Client: Which surface of the target, a Holliday junction resolvase, does this minibinder cover?

Consultant: An exposed strand and the helices and loops around it. The poses and binding outcomes I describe all come from computation, with none measured.

Client: The target sequence is: MANPNKRKGTSWETDVRNYLRGKGCDVEALRQLGSLDEGDMVVRSVDGVRFVIEAKNTKRLEIPRYLNEATTECALYASNRGLENSDVFPIAVVKARGKGVEEGWVVFRLEDFAELLNRK

The starting binder is: GLELLSTSTVELNGRKYDVAILRKKDDEDGKEETFAVLTPYKENTEIVFDDDDNRFVRVPAPASQ

Predicted complex (target, then binder):
């Protein structure tokens, strides 16, 4: 099993959450599942779609690993609430070094991004 | 590692975002994973991959209109 850095991102998590709420987004902090986490937070759009966010602040990009973690957490989040896969998307929000939170990167698996673009 | 395939701009809910499409190819079995990286649109810039820091950076775009 890989050695994830579970402590990094606490300040980044807070920055992301506060930024999104400041922009008017409906954001819920997630926690309290011991070793099985549902992600760092969930954002709900006006369309009823939810984004389960894994917030990452690392020196080197490990995007496949981030999305694997987010996918697992998103599945748990959806299962715990009886939600369909098509209504919940796993994403990672990655800190851009030396930039403000507003310039953070949002990362999707491409298939999820394509599905999002085709909604409606 | 990660390979930058393309960059573009998309509009989601009336807002523009710069998008980078990335590919991770497994050297052993050739399996590929593909990702979209979005950041808010910034005019007169483009996204490039910085090999030295293994990350994406935003740089001034060539003068073109």
């Amino acid at each position: 099993m890989a050695n994830p850095n579970k402590r990094k991102g606490t300040s980044w998590e807070t920055d992301v959450r506060n930024y999104l709420r400041g922009k008017g987004c409906d954001v819920e902090a997630l926690r309290q599942l011991g070793s099985l986490d549902e992600g760092d937070m969930v954002v709900r759009s006006v369309d009823g779609v939810r984004f389960v966010i894994e917030a990452k602040n690392t020196k080197r990009l490990e995007i496949p690993r981030y999305l694997n973690e987010a996918t697992t957490e998103c599945a748990l989040y959806a299962s715990n609430r009886g939600l369909e896969n098509s209504d919940v998307f796993p994403i990672a929000v990655v800190k851009a070094r030396g930039k403000g939170v507003e310039e953070g990167w949002v990362v999707f698996r491409l298939e999820d991004f394509a599905e999002l673009l085709n909604r409606k | 590692g990660l390979e930058l395939l393309s960059t573009s701009t998309v509009e989601l809910n009336g807002r523009k975002y710069d998008v980078a499409i990335l590919r991770k190819k497994d050297d052993e079995d050739g399996k590929e994973e593909t990702f979209a990286v979005l950041t808010p649109y910034k005019e007169n810039t483009e996204i490039v991959f910085d090999d030295d820091d293994n990350r994406f950076v935003r740089v001034p775009a060539p003068a073109s209109q």

What does isoleucine in place of the binder's Leu38 do?

Consultant: Leu38, in the third strand, pairs its backbone with the target's Val106 and rests against Phe108 and Phe113. The variant underperforms in silico and is dropped. Isoleucine keeps those contacts, so they don't explain it; branching near the backbone may fit poorly.

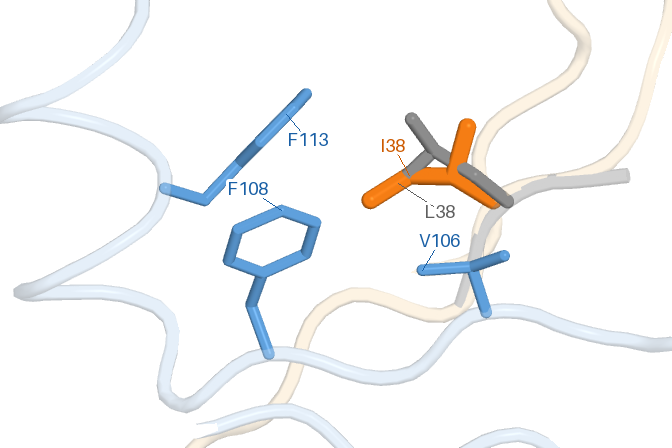
Isoleucine in place of Leu38 (old side chain gray, new orange), with the target's Val106, Phe108 and Phe113 in blue. The close-ups each come from a single predicted structure, whose polar contacts are dashed; some don't hold up in repeat predictions, and the text doesn't count them.

Client: And that mutation with methionine in place of Leu22 and histidine in place of Phe56?

Consultant: Leu22 grazes the target's Ile63, while Phe56 lies against its Leu61 and Trp105. Binding is far less likely, by the model. No reliable pose emerges, so blame is hard to assign.

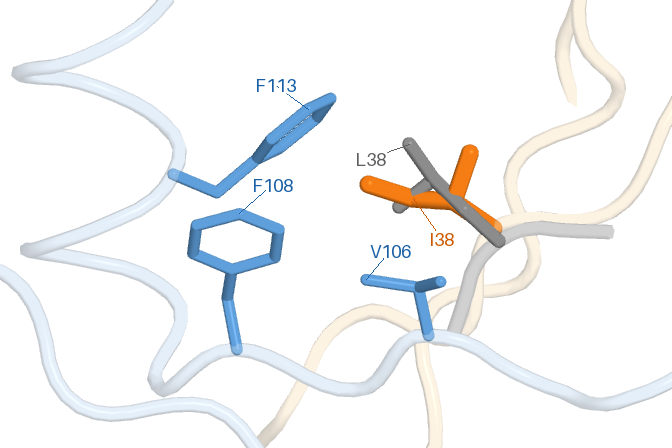
Isoleucine in place of Leu38, near the target's Val106, Phe108 and Phe113.

Client: Methionine in place of Val19, with glutamine in place of Arg55?

Consultant: Val19 hardly reaches the target's Phe113, and Arg55 sits near its similarly charged Arg97. This variant outperforms in silico and becomes the parent sequence. Met19 now meets Phe113, Gln55 hydrogen-bonds to the target's backbone at Thr58 and Lys59, and the binder's Asp53 gains a salt bridge to Arg97. Fuller packing and relieved repulsion could both contribute.

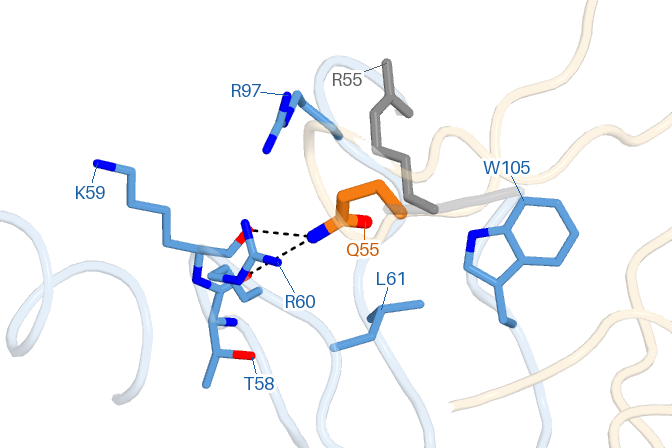
Glutamine in place of Arg55, near the target's Thr58, Lys59, Leu61 and Arg97.

Client: Arginine in place of Ala36, glutamate in place of Gln55 and tyrosine in place of Phe56?

Consultant: Ala36 pairs with the target's Phe108 backbone and touches Phe113; the other two hold the contacts just described. We expect a much weaker binder. There is no dependable pose, though a long, charged arginine may be unwelcome among those rings.

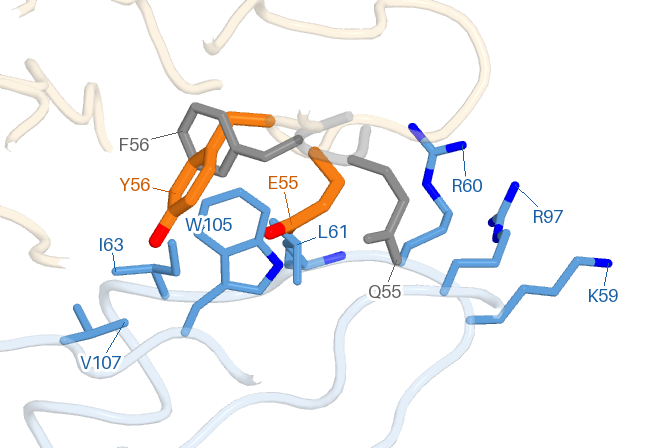
Glutamate in place of Gln55 and tyrosine in place of Phe56, overlaid on the earlier pose near the target's Leu61, Arg97 and Trp105.

Client: Serine in place of Asn54, and lysine in place of Val57?

Consultant: Asn54 touches the target's Arg60 and hydrogen-bonds to Leu61's backbone; Val57 has no lasting contact. The score is about level, so the parent sequence stays. Serine keeps the backbone pairing, probably the part that matters, and lysine finds no partner.

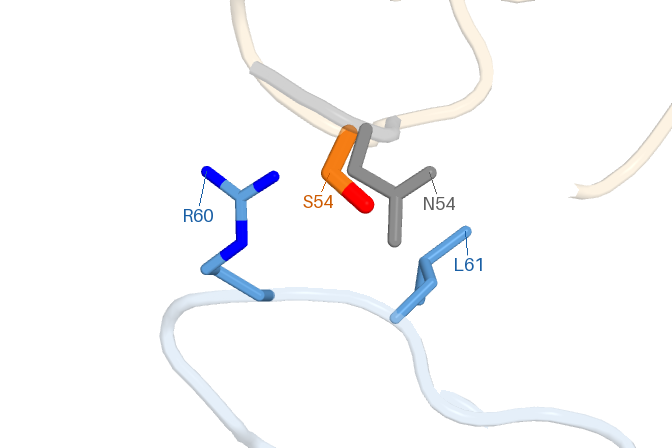
Serine in place of Asn54, beside the target's Arg60 and Leu61.

Client: Phenylalanine in place of Leu22, with methionine in place of Phe35?

Consultant: Leu22 is peripheral, but Phe35 covers the target's Ile63, Pro64, Leu67 and Arg109. Predicted binding hardly changes, and neither mutation is kept. Phe22 makes no steady contact, while Met35 meets Ile63 and Val107, perhaps an adequate hydrophobic substitute.

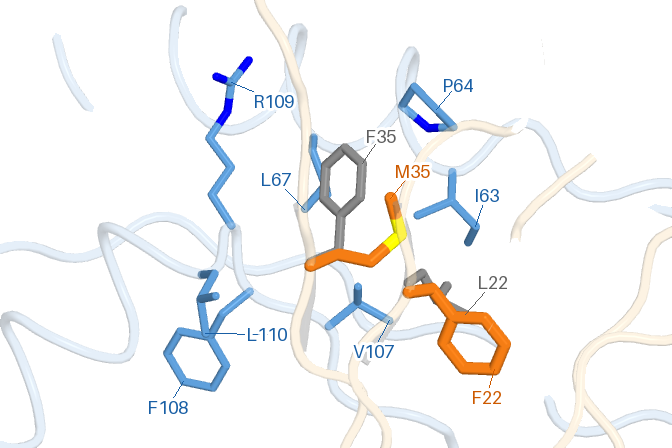
Methionine in place of Phe35 and phenylalanine in place of Leu22, near the target's Ile63, Pro64, Leu67 and Val107.

Client: Tyrosine in place of Lys24?

Consultant: Lys24, in the second strand, leans on the target's Pro64. This ties in silico and is set aside. Tyrosine also meets Pro64, but the binder's Leu2 loses its contacts, possibly cancelling any gain.

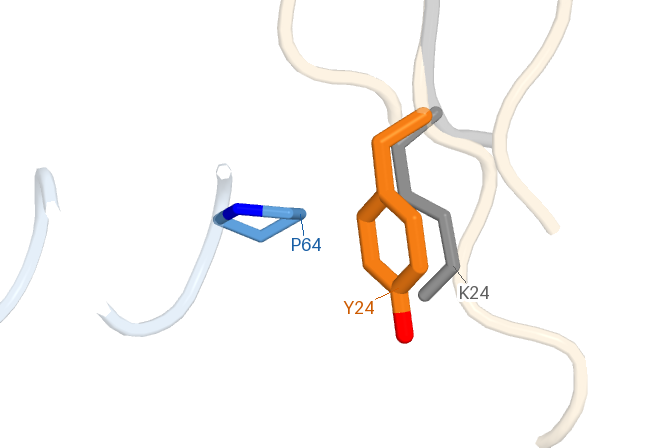
Tyrosine in place of Lys24, beside the target's Pro64.

Client: What about tyrosine in place of each of Leu2, Lys24 and Phe35?

Consultant: All three touch the target's Pro64, and Leu2 and Phe35 also touch Ile63. The variant is superior by the score and becomes the parent sequence. Tyr2 hydrogen-bonds to the target's backbone at Leu61 and Ile63, and Tyr35 extends to Val107 and Phe108. Since Tyr24 alone is neutral, the gain probably involves one or both of the others.

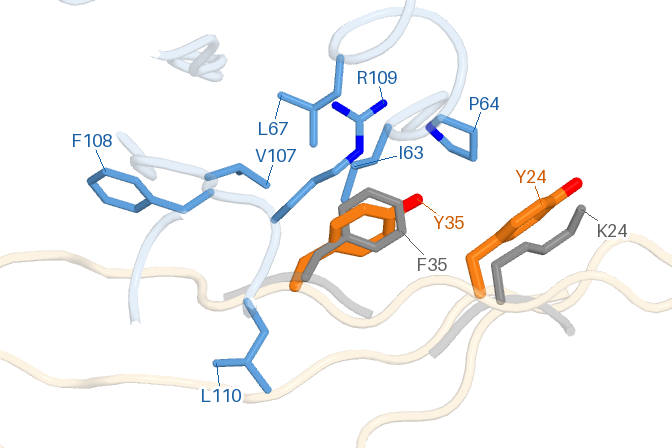
Tyrosine in place of Phe35 and Lys24, near the target's Ile63, Pro64, Leu67 and Val107.

Client: Asparagine in place of Phe49?

Consultant: Phe49, in the fourth strand, currently touches the target's Leu61. The model makes this variant less likely to bind. Asparagine loses that contact, and the binder's Asp52 and Asn54 lose contacts with the target's Arg60, suggesting that the ring supports the nearby loop.

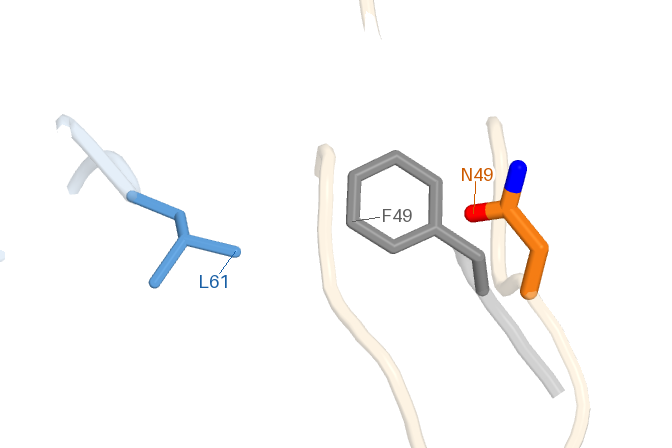
Asparagine in place of Phe49, near the target's Leu61.

Client: Leucine in place of Phe56?

Consultant: That fifth-strand ring contacts the target's Leu61 and Trp105. The variant is expected to be a stronger binder and becomes the parent sequence. Leucine retains only Trp105, and the binder's Phe49 also leaves Leu61. Lost contacts can't explain a gain, but a smaller side chain may settle more easily.

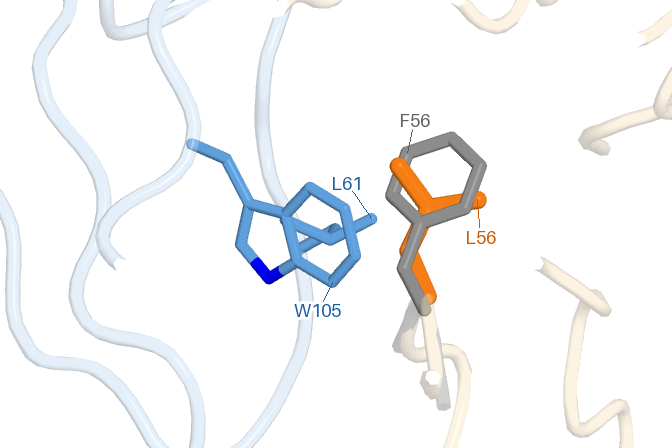
Leucine in place of Phe56, near the target's Leu61 and Trp105.

Client: Lysine in place of Glu28, and glutamate in place of Asp53?

Consultant: Both are in loops, Glu28 without a steady partner and Asp53 salt-bridged to the target's Arg97. The result is comparable in silico, so neither stays. Lys28 remains unengaged, and glutamate preserves the bridge, which apparently tolerates either length.

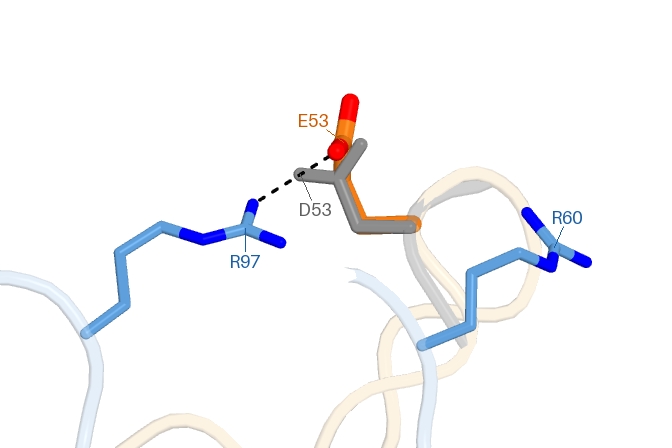
Glutamate in place of Asp53, near the target's Arg60 and Arg97.

Client: Arginine in place of Glu33, valine in place of Leu38 and phenylalanine in place of the binder's Arg58?

Consultant: Glu33 forms a salt bridge with the target's Arg109, Leu38 meets Phe108 and Phe113, and Arg58 brushes Trp105. This is far inferior by the score. Phe58 reaches the target's Lys99 and Trp105, but the bridge disappears. Charge reversal and valine's isoleucine-like branching are both suspects.

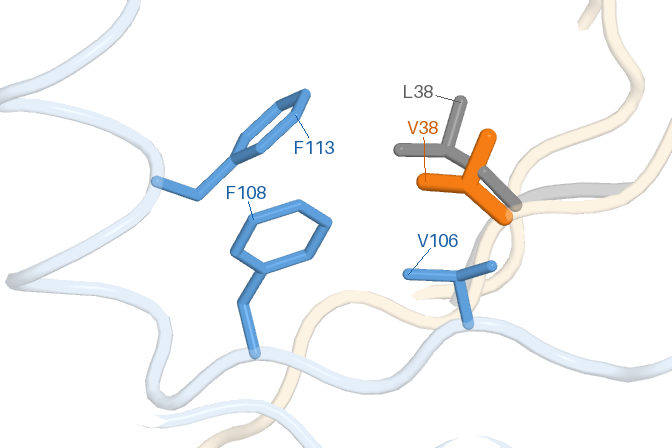
Valine in place of Leu38, near the target's Val106, Phe108 and Phe113.

Client: Phenylalanine in place of Ala36, with glutamate in place of Asp52?

Consultant: Ala36 sits against the target's Phe113, and Asp52's backbone hydrogen-bonds to its Arg60. The pair underperforms in silico. Glu52 keeps that bond. Phe36 contacts Phe108 and Phe113, but the binder's Met19 and Leu38 lose their packing there, which suggests crowding.

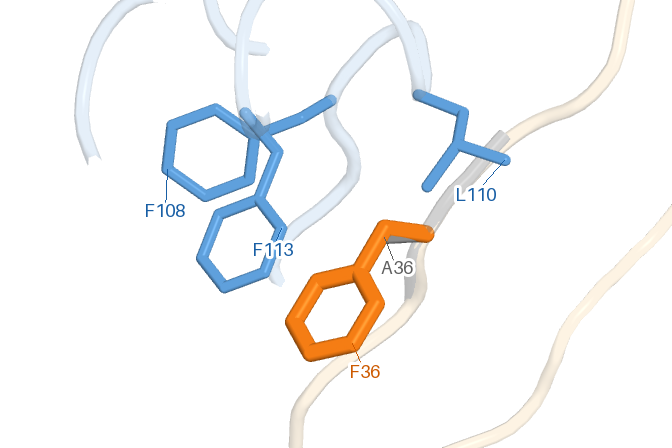
Phenylalanine in place of Ala36, near the target's Phe108, Leu110 and Phe113.

Client: Histidine in place of Asn54?

Consultant: Asn54 still engages the target's Arg60 and Leu61. Binding is about as likely, by the model, so asparagine stays. Histidine reproduces its contacts and, like serine, suggests a tolerant position.

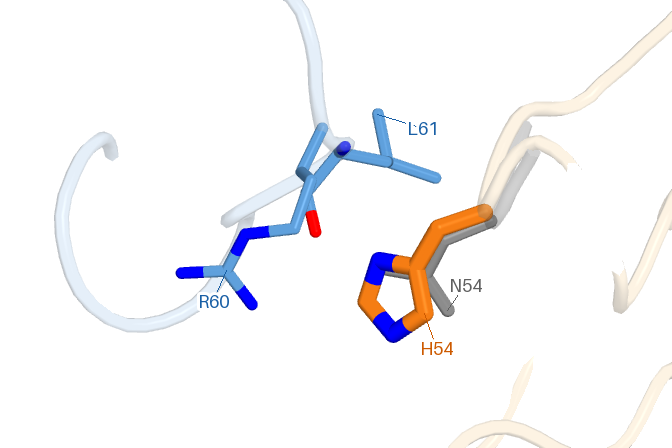
Histidine in place of Asn54, beside the target's Arg60 and Leu61.

Client: Tryptophan in place of Leu38, and serine in place of Asp53?

Consultant: Leu38 rests on the target's Phe108 and Phe113, and Asp53 pairs with its Arg97. The variant roughly matches the parent sequence in silico and isn't adopted. Tryptophan keeps leucine's contacts, while serine gives up the bridge. Bulk seems acceptable at 38, although opposing effects could be cancelling.

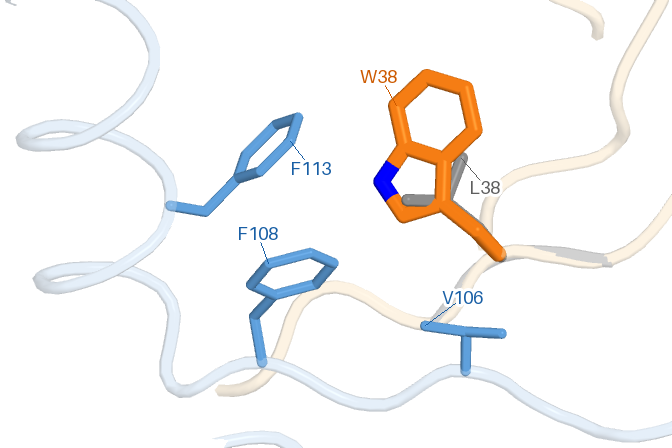
Tryptophan in place of Leu38, near the target's Val106, Phe108 and Phe113.

Client: Leucine in place of Tyr2, with tyrosine in place of Leu56?

Consultant: Tyr2 hydrogen-bonds to the target's Leu61 and Ile63, and Leu56 touches its Trp105. A far weaker binder is expected. Leu2 only contacts Ile63, without hydrogen bonds, and Tyr56 puts a ring back against Leu61. Either could be costly.

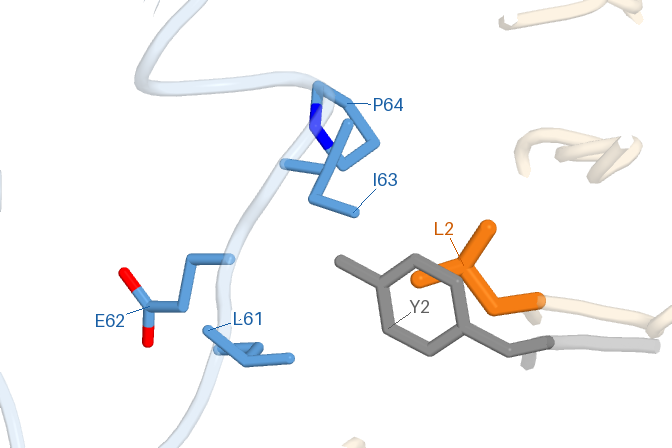
Leucine in place of Tyr2, near the target's Leu61, Ile63 and Pro64.

Client: Which design is best overall?

Consultant: The one carrying Tyr2, Met19, Tyr24, Tyr35, Gln55 and Leu56. It far outperforms the start in silico, with a confidently predicted interface: GYELLSTSTVELNGRKYDMAILRYKDDEDGKEETYAVLTPYKENTEIVFDDDDNQLVRVPAPASQ

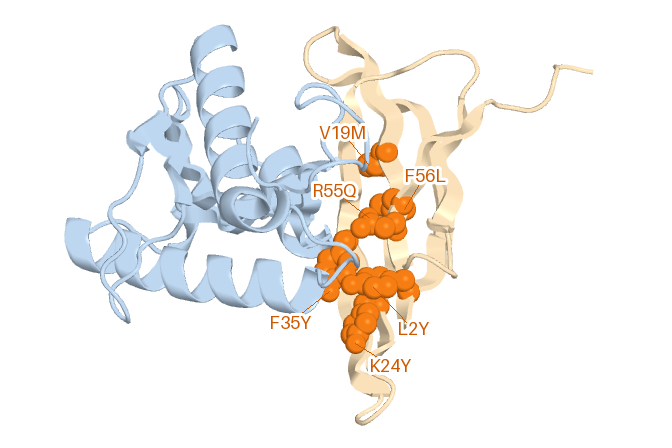
The final complex, with the target pale blue, the binder pale orange and side chains differing from the start as orange spheres.

Client: So what does this target want?

Consultant: The predictions favor a strand, binder positions 34 to 38, pairing with the target's backbone from Val106 to Leu110. Over the target's Phe108 and Phe113, they favor small Ala36 and hydrophobic Leu38 and Met19. Around its Leu61 to Leu67, Tyr2 and Tyr35 supply rings, with Tyr2 adding hydrogen bonds. Leucine at binder position 56 suits the target's Trp105, neutral Gln55 suits its basic loop, and Glu33 complements its Arg109. Binder positions 53 and 54 look tolerant.

They disfavor isoleucine at binder position 38 and asparagine at 49. On less certain evidence from combined mutations, avoid bulk at 36, valine at 38, tyrosine or histidine at 56, and positive charge at 33 or 55.